Client: The target is a universal stress protein, with this sequence: MSYKNILVGYDGSDPSKKALKKAVELSKIMKSDLHIVGVVRPFQFAAVDFILPEEIEAYEKEEISKEERFLKEALEIAKESGIEAKTKVLEGEPAEELMSYADANGCDLIVVGHRGAGGFKRLILGTTAGNLVKYANQSVLVVK

The starting minibinder is: MIEEIRELDGKRIIIVDLNGRRLAIAVSEDDDDSLLILPYDTALSEANAELIRHFKGRSPSAEDIEDIGEFFEELEEQ

Co-folded model of the target and the binder:
């Protein structure tokens, strides 16, 4: 059986744009459905002084709205290649949310961008890609 | 830790052990430094072999093997 569902993580960054382009290419070649998922991290309370609850809520709403705009952009990129993708914004730790989404939706491949510095030995991954490589039961493509 | 190097359709695939999980690693020919990481048992599934062909994997160089070894060693330490 061919891969039926490909999941790509997208946050609008240059690495995630490269990941999206590769995922679209593979979806087209393998005739797979494409899922484009953005994950918004929860507010990091320990990184700031006193913050009011409504300020936290406003920040999180803006981050979700920003991610929704990125996913709309990603849909257009996929559509230009003849791929009609599904999108979803999730809240949580990116690797955990991507793995959970992949399980729930039968995704066979998770595609993410590389965020390494590239300087020291060249294969330094960001936390999301590293956690996916360590823990995902699905195949993982790390695009650079 | 790299456990072995297997051959698929005339190209080499690196098999690593990461915390007791066996993974097959393919290196991109077209996208330098991109890595395809696949669950592995004793052989690649037909689907995974097809994916590698579409990914346009290449045989790893000695430098690739060294870099991949260091990468997975660092992952185990995290």
């Amino acid at each position: 059986m061919s891969y039926k569902n490909i999941l790509v993580g997208y946050d609008g960054s240059d690495p995630s744009k490269k990941a999206l382009k590769k995922a679209v290419e593979l979806s087209k070649i393998m005739k797979s459905d494409l899922h484009i998922v953005g994950v918004v991290r929860p507010f990091q309370f320990a990184a700031v002084d006193f913050i009011l609850p409504e300020e936290i809520e406003a920040y999180e709403k803006e981050e979700i709205s920003k991610e929704e705009r990125f996913l709309k952009e990603a849909l257009e990129i996929a559509k230009e290649s003849g791929i009609e993708a599904k999108t979803k914004v999730l809240e949580g730790e990116p690797a955990e949310e991507l793995m959970s989404y992949a399980d729930a939706n039968g995704c066979d491949l998770i595609v993410v961008g590389h965020r390494g510095a590239g300087g020291f030995k060249r294969l330094i991954l960001g936390t999301t890609a590293g956690n996916l490589v360590k823990y995902a039961n699905q195949s993982v493509l790390v695009v650079k | 830790m790299i456990e072995e190097i297997r051959e698929l359709d005339g190209k080499r695939i690196i098999i690593v052990d990461l915390n007791g999980r066996r993974l097959a690693i393919a290196v991109s020919e077209d996208d330098d430094d991109s890595l395809l990481i696949l669950p592995y048992d004793t052989a690649l599934s037909e689907a995974n072999a097809e994916l590698i062909r579409h990914f346009k994997g290449r045989s790893p160089s000695a430098e690739d093997i060294e870099d991949i070894g260091e990468f997975f060693e660092e992952l185990e330490e995290q």

Consultant: Every structure and binding outcome here is predicted from computer-generated interfaces, not measured.

Client: Does the binder hold the target more tightly or more loosely with leucine in place of its Ala47?

Consultant: More loosely, by prediction. In the binder's first helix, alanine rests against target Met1 and Tyr3. Leucine keeps only Met1, and binder Pro39 loses target Ser139, suggesting that the larger side chain fits poorly. The starting design remains the parent, the best design so far on which each step builds.

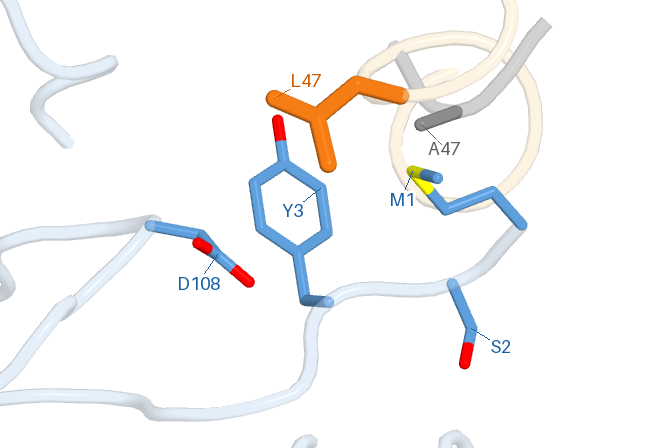
Leucine in place of Ala47, with the old side chain gray, the new one orange, and target Met1, Ser2, Tyr3 and Asp108 blue. In every panel, a dashed line is a polar contact in that particular model; some don't hold up in repeat predictions, and the text doesn't count them.

Client: Do valine in place of Ile37 and asparagine in place of Pro39 make a better or worse binder?

Consultant: A far worse one in the model, with no reliable placement on the target. In the parent's fourth strand, Ile37 pairs backbones with target Val140, while Pro39 lies against target Gln138 and Ser139. Less hydrophobic bulk or the loss of proline's rigidity could unsettle that strand.

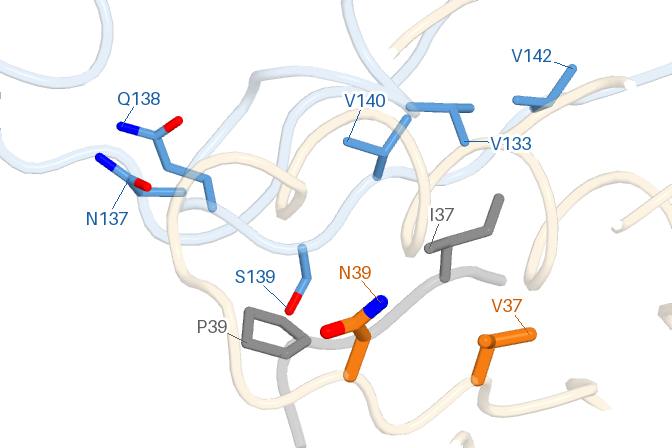
Valine in place of Ile37 and asparagine in place of Pro39, overlaid on the parent's pose near target Gln138, Ser139 and Val140.

Client: Does valine in place of Leu8 improve affinity?

Consultant: No, predicted affinity is steady. Neither residue makes lasting target contact from this first-strand position. Binder Phe71 gains contact with target Val133, but the parent stays.

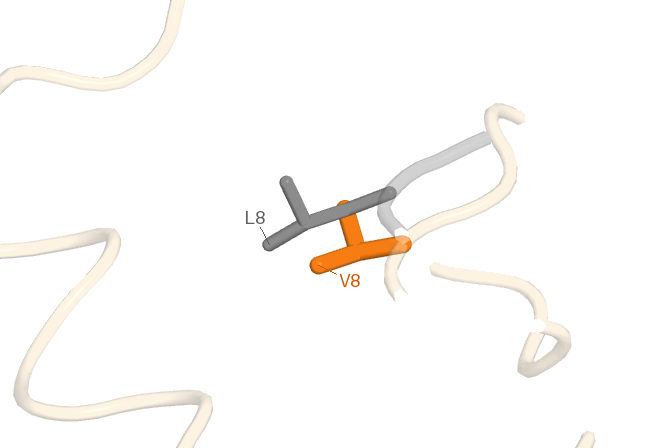
Valine in place of Leu8, with no target residue near enough to draw.

Client: What follows from valine in place of Leu35, lysine in place of Pro39 and tyrosine in place of Phe72?

Consultant: Modelled binding becomes much weaker, and the binder's position is uncertain. The parent's Leu35 touches target Leu123 and pairs backbones with target Val142, while its second-helix Phe72 meets target Val133. A shorter side chain or an added hydroxyl may spoil those nonpolar contacts, though replacing Pro39 could also be responsible.

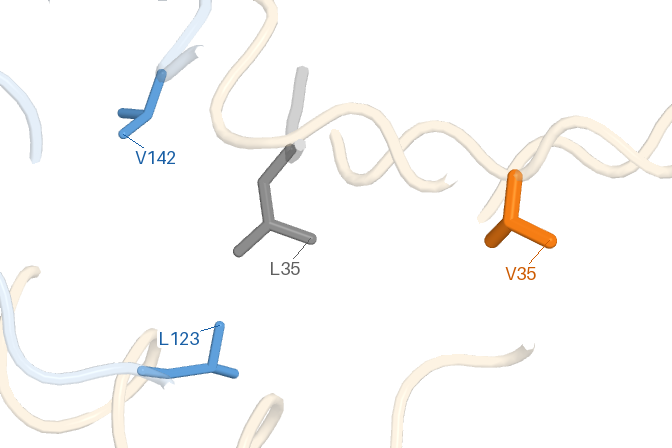
Valine in place of Leu35, overlaid on the parent's pose beside target Leu123 and Val142.

Client: Do isoleucine in place of Leu38 and tryptophan in place of Phe71 favour or disfavour binding?

Consultant: They favour predicted binding, and both enter the parent. In the second helix, tryptophan keeps phenylalanine's contact with target Leu125 and also reaches target Lys144, plausibly through its larger ring. Either residue at strand position 38 only grazes target Tyr3 and Ser139. The salt bridge to target Lys22 passes from binder Asp31 to Asp30. This step cannot credit either mutation alone.

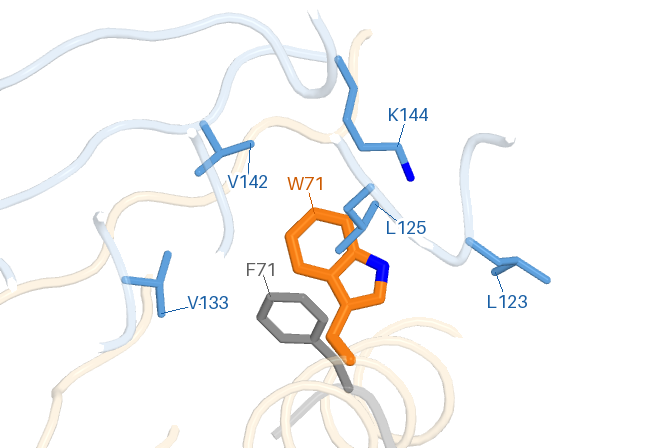
Tryptophan in place of Phe71, among target Leu123, Leu125, Val133, Val142 and Lys144.

Client: What is the expected outcome of valine in place of Asp32?

Consultant: Probably greatly diminished binding. This loop aspartate only brushes target Lys22 and Lys144, yet with valine the binder shifts, its Asp30 loses the salt bridge, and its Pro39 and Ala47 leave target Met1 and Tyr3, respectively. The aspartate may shape the loop or complement the nearby positive charges.

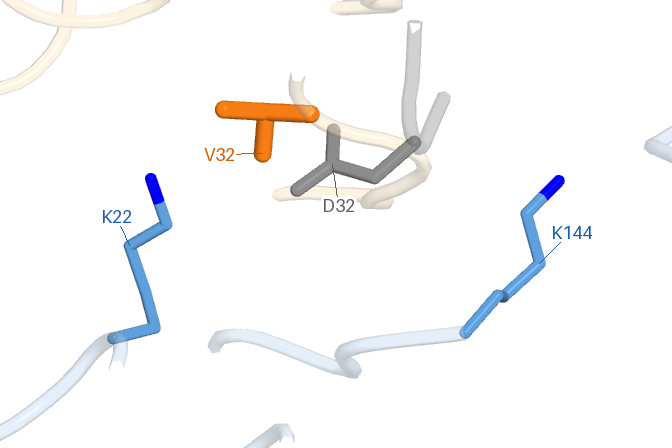
Valine in place of Asp32, near target Lys22 and Lys144.

Client: Is binding tighter or looser with tyrosine in place of Arg21, glutamate in place of Ser34 and lysine in place of Glu74?

Consultant: Far looser in the prediction, which finds no convincing arrangement. The parent's third-strand Arg21 hydrogen-bonds to the backbone of target Val133, Lys134 and Ala136, and its loop Ser34 to that of target Lys144. Its helical Glu74 only skims the target. Disrupting those hydrogen bonds is a plausible cause.

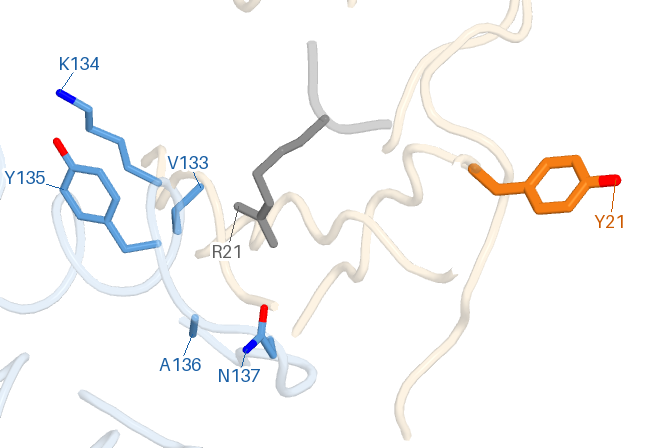
Tyrosine in place of Arg21, overlaid on the parent's pose near target Val133, Lys134 and Ala136.

Client: Is the binder better or worse with phenylalanine in place of Ile38, glycine in place of Asn48 and phenylalanine in place of Trp71?

Consultant: Worse, as computed. Glycine removes the first helix's hydrogen bond to target Tyr3 and may loosen that helix. Binder position 38 stays peripheral, while Phe71 touches target Ile124 and Leu125 but not Lys144. The separate costs are unresolved.

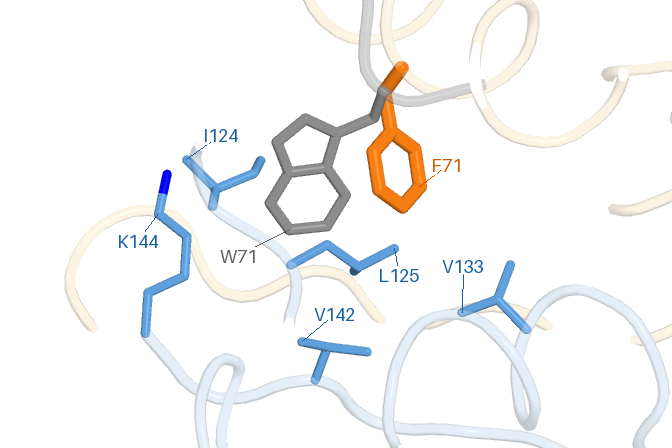
Phenylalanine in place of Trp71, beside target Ile124, Leu125 and Lys144.

Client: Does affinity improve with histidine in place of Leu51 and glutamine in place of Phe72?

Consultant: No, predicted affinity drops sharply. Leu51, in the binder's first helix, nestles among target Tyr3, Met30 and Leu109. Histidine instead meets target Ser2 and Tyr3 and hydrogen-bonds to the target's Met1 backbone. Glutamine loses phenylalanine's contact with target Val133. The new polar bond apparently cannot repay the lost hydrophobic packing.

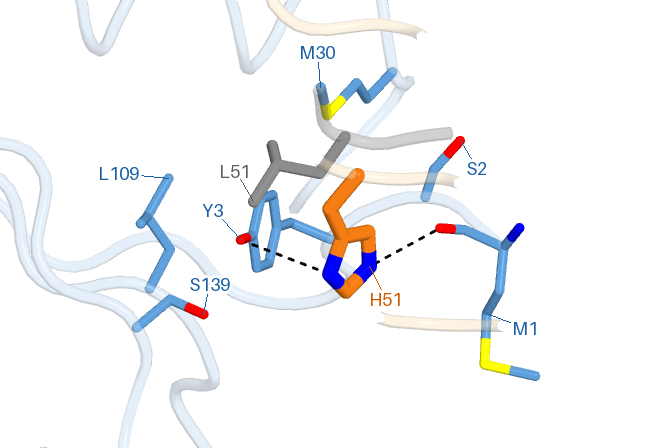
Histidine in place of Leu51, with target Met1, Ser2, Tyr3, Met30 and Leu109.

Client: What consequence does phenylalanine in place of Trp71 have by itself?

Consultant: Essentially none for modelled binding, and the parent keeps tryptophan. Phenylalanine retains target Leu125 and trades target Lys144 for Leu123. Either ring seems adequate, so tryptophan alone is not shown to explain the earlier gain.

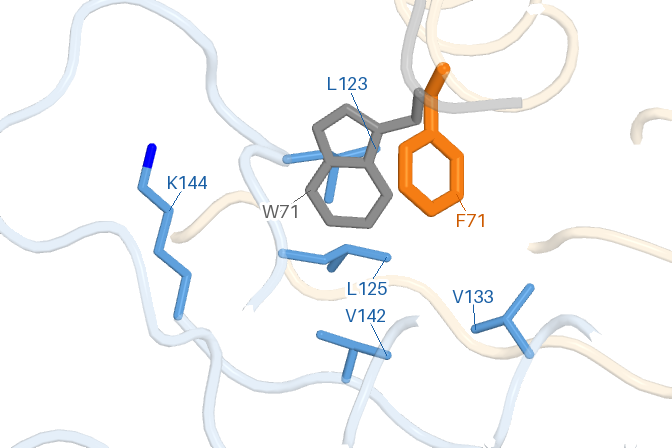
Phenylalanine in place of Trp71, near target Leu123, Leu125 and Lys144.

Client: Is binding favoured by phenylalanine in place of Leu18, leucine in place of Ile38 and phenylalanine in place of Trp71?

Consultant: It is disfavoured in the prediction. On the binder's second strand, position 18 keeps target Lys134 but loses Val133, while position 38 loses its faint touch on target Tyr3. The neutral mutation at 71 also cost that Val133 contact, so the contacts explain little. Suspicion falls on 18, 38 or the combination.

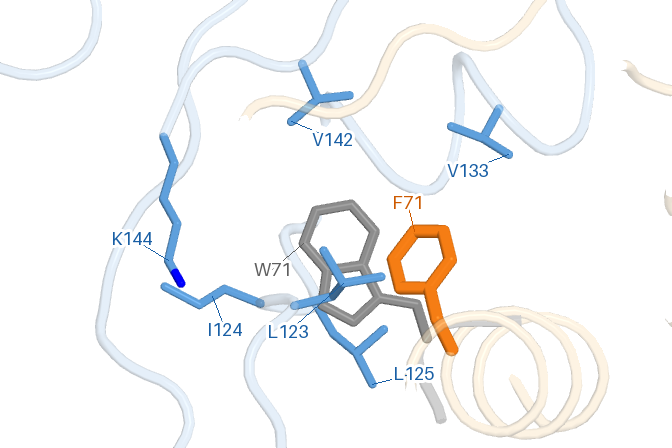
Phenylalanine in place of Trp71, with target Leu123, Leu125 and Val133.

Client: What should I expect from phenylalanine in place of Arg21 and tyrosine in place of Leu51?

Consultant: Probably much diminished binding, with no dependable pose. Phenylalanine cannot supply arginine's hydrogen bonds to the target backbone, and tyrosine may be too bulky or polar for leucine's place beside target Met30 and Leu109.

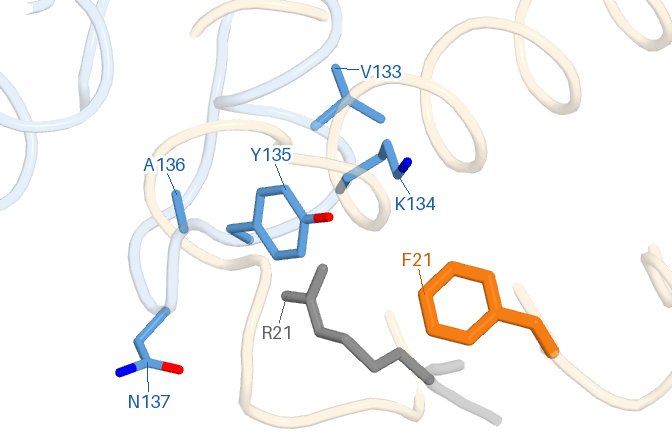
Phenylalanine in place of Arg21, overlaid on the parent's pose beside target Val133, Lys134 and Ala136.

Client: Do lysine in place of Ile37 and tryptophan in place of Ala47 tighten or loosen binding?

Consultant: They loosen modelled binding greatly, leaving the complex ill defined. The parent's Ile37 contacts target Val133, and its Ala47 contacts target Tyr3. Lysine would bring charge to a nonpolar patch, and tryptophan may crowd a site where leucine already fares poorly.

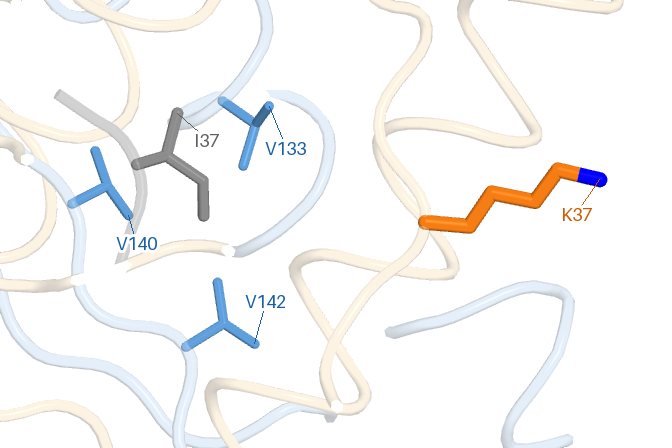
Lysine in place of Ile37, overlaid on the parent's pose near target Val133, Val140 and Val142.

Client: Do phenylalanine in place of Leu51, asparagine in place of Lys56 and arginine in place of Gln78 give a better or worse binder?

Consultant: A far worse one, by prediction. Phenylalanine keeps target Tyr3 and Met30 but misses Leu109, and the loop asparagine loses a marginal contact with target Glu25. The terminal arginine adds a hydrogen bond to the backbone of target Leu125 without rescuing the design. Shape may matter at 51 as well as hydrophobicity.

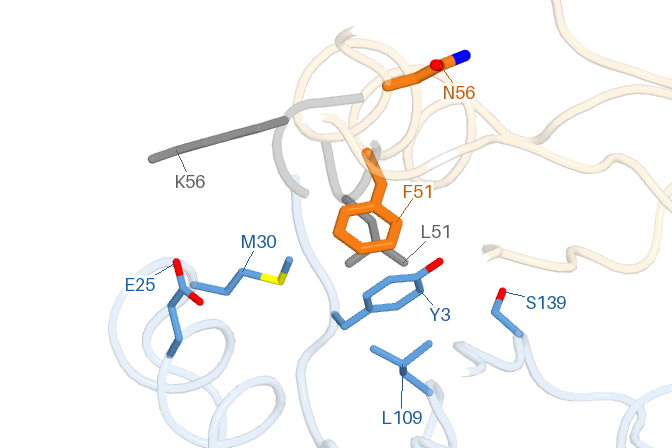
Phenylalanine in place of Leu51 and asparagine in place of Lys56, with target Tyr3, Glu25, Met30 and Leu109.

Client: Do valine in place of Ala49 and phenylalanine in place of Trp71 raise affinity?

Consultant: No, computed affinity is about level, and neither is kept. Position 49 in the binder's first helix has no persistent target contact either way, and the smaller ring at 71 still meets target Leu125.

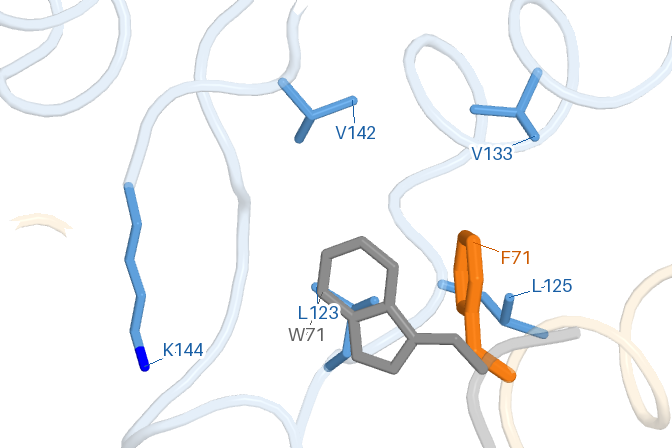
Phenylalanine in place of Trp71, beside target Leu125, Val133 and Val142.

Client: What does alanine in place of His54 do to binding?

Consultant: Predicted binding becomes stronger, and this mutation joins the parent. Like histidine, alanine sits against target Ile29 and Met30. Binder Glu50 now also reaches that methionine, although binder Ile37 loses target Val133. A small, helix-favouring residue may let the first helix settle more comfortably on this nonpolar surface.

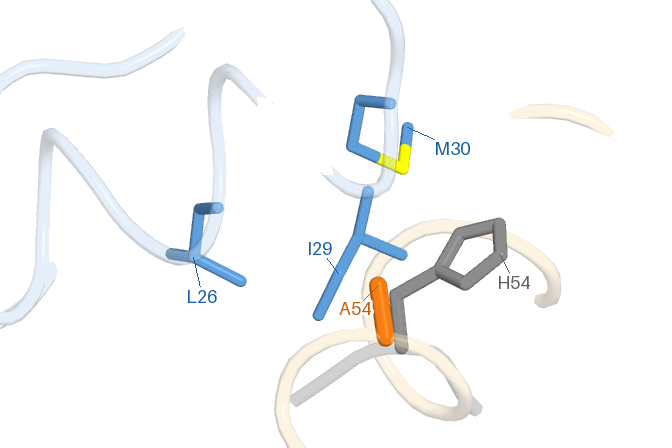
Alanine in place of His54, facing target Leu26, Ile29 and Met30.

Client: Do proline in place of Leu36 and serine in place of Glu70 favour or disfavour binding?

Consultant: They strongly disfavour it in the model, and no trustworthy pose emerges. The parent's Leu36 lies against target Leu141, and its second-helix Glu70 forms a salt bridge with target Arg122. Proline lacks a backbone hydrogen-bond donor and may distort the fourth strand, while serine removes the charge.

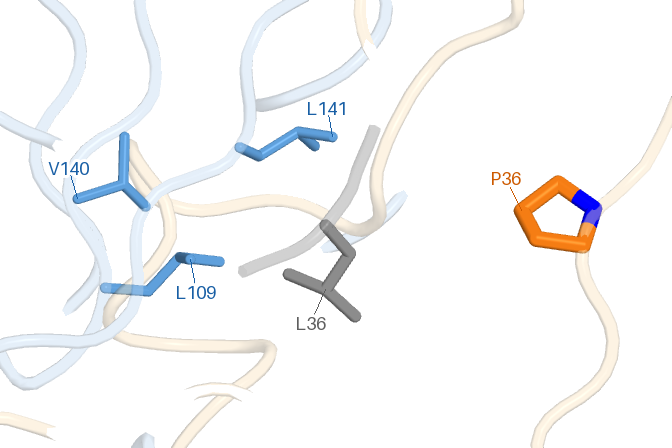
Proline in place of Leu36, overlaid on the parent's pose near target Leu109, Val140 and Leu141.

Client: What is the expected outcome of lysine in place of Leu36?

Consultant: Probably severely diminished binding, again without a clear placement. Here position 36 is isolated: exchanging leucine's contact with target Leu141 for a charged side chain seems incompatible with this hydrophobic stretch.

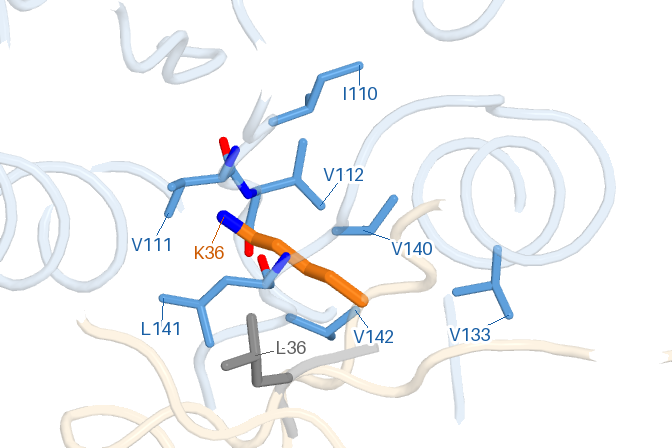
Lysine in place of Leu36, overlaid on the parent's pose beside target Val140, Leu141 and Val142.

Client: Is binding tighter or looser with glycine in place of Asp33, arginine in place of Thr42 and alanine in place of Gly57?

Consultant: Tighter, as predicted, and all three loop mutations are kept. Glycine gives up a salt bridge to target Lys144, and positions 42 and 57 have no stable target contact before or after. Binder Ser34 gains target Val143 and binder Ile37 regains target Val133, but binder Leu35 loses target Leu123 and binder Asp30 nears the like-charged target Glu25. Glycine may relax the loop, though the contacts do not clearly explain the gain.

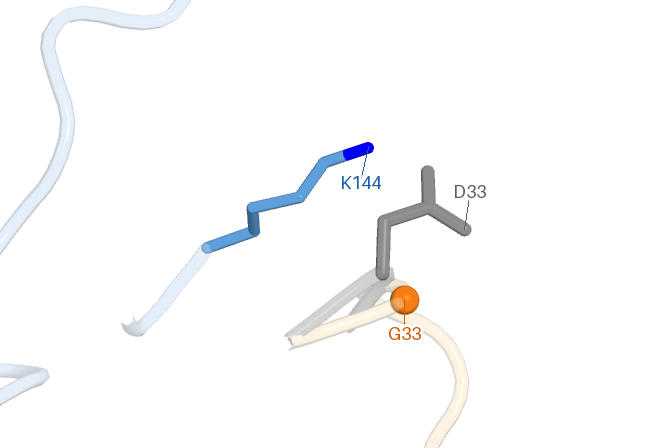
Glycine in place of Asp33, near target Lys144.

Client: Which design is best overall?

Consultant: That one, predicted to bind far better than the start, with a confidently modelled interface. It carries Gly33, Ile38, Arg42, Ala54, Ala57 and Trp71: MIEEIRELDGKRIIIVDLNGRRLAIAVSEDDDGSLLIIPYDRALSEANAELIRAFKARSPSAEDIEDIGEWFEELEEQ

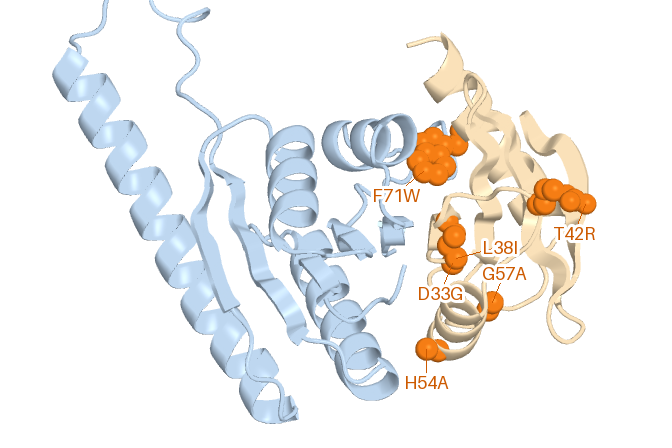
The final complex, with the target pale blue, the binder pale orange and side chains that differ from the start as orange spheres.

Client: What does this target want from a binder?

Consultant: The predictions favour a strand whose Leu35 and Ile37 pair backbones with target Val142 and Val140, with hydrophobic Leu36 against target Leu141. In the binder's first helix they favour small residues at 47 and 54, leucine at 51, and Asn48 bonding to target Tyr3. In its second helix, either phenylalanine or tryptophan at 71 covers target Leu125, while Phe72 meets target Val133. Binder Arg21 supplies hydrogen bonds to the target backbone. Support for positions 21, 35, 37, 48, 51 and 72 comes from contacts and combined mutations, so it is less certain.

The clearest things to avoid in the binder are lysine at 36, valine in place of Asp32 and leucine's extra bulk at 47. More broadly, the predictions favour preserving close nonpolar fit over adding polar contacts: a design can gain a hydrogen bond and fare worse, or give up a salt bridge and fare better.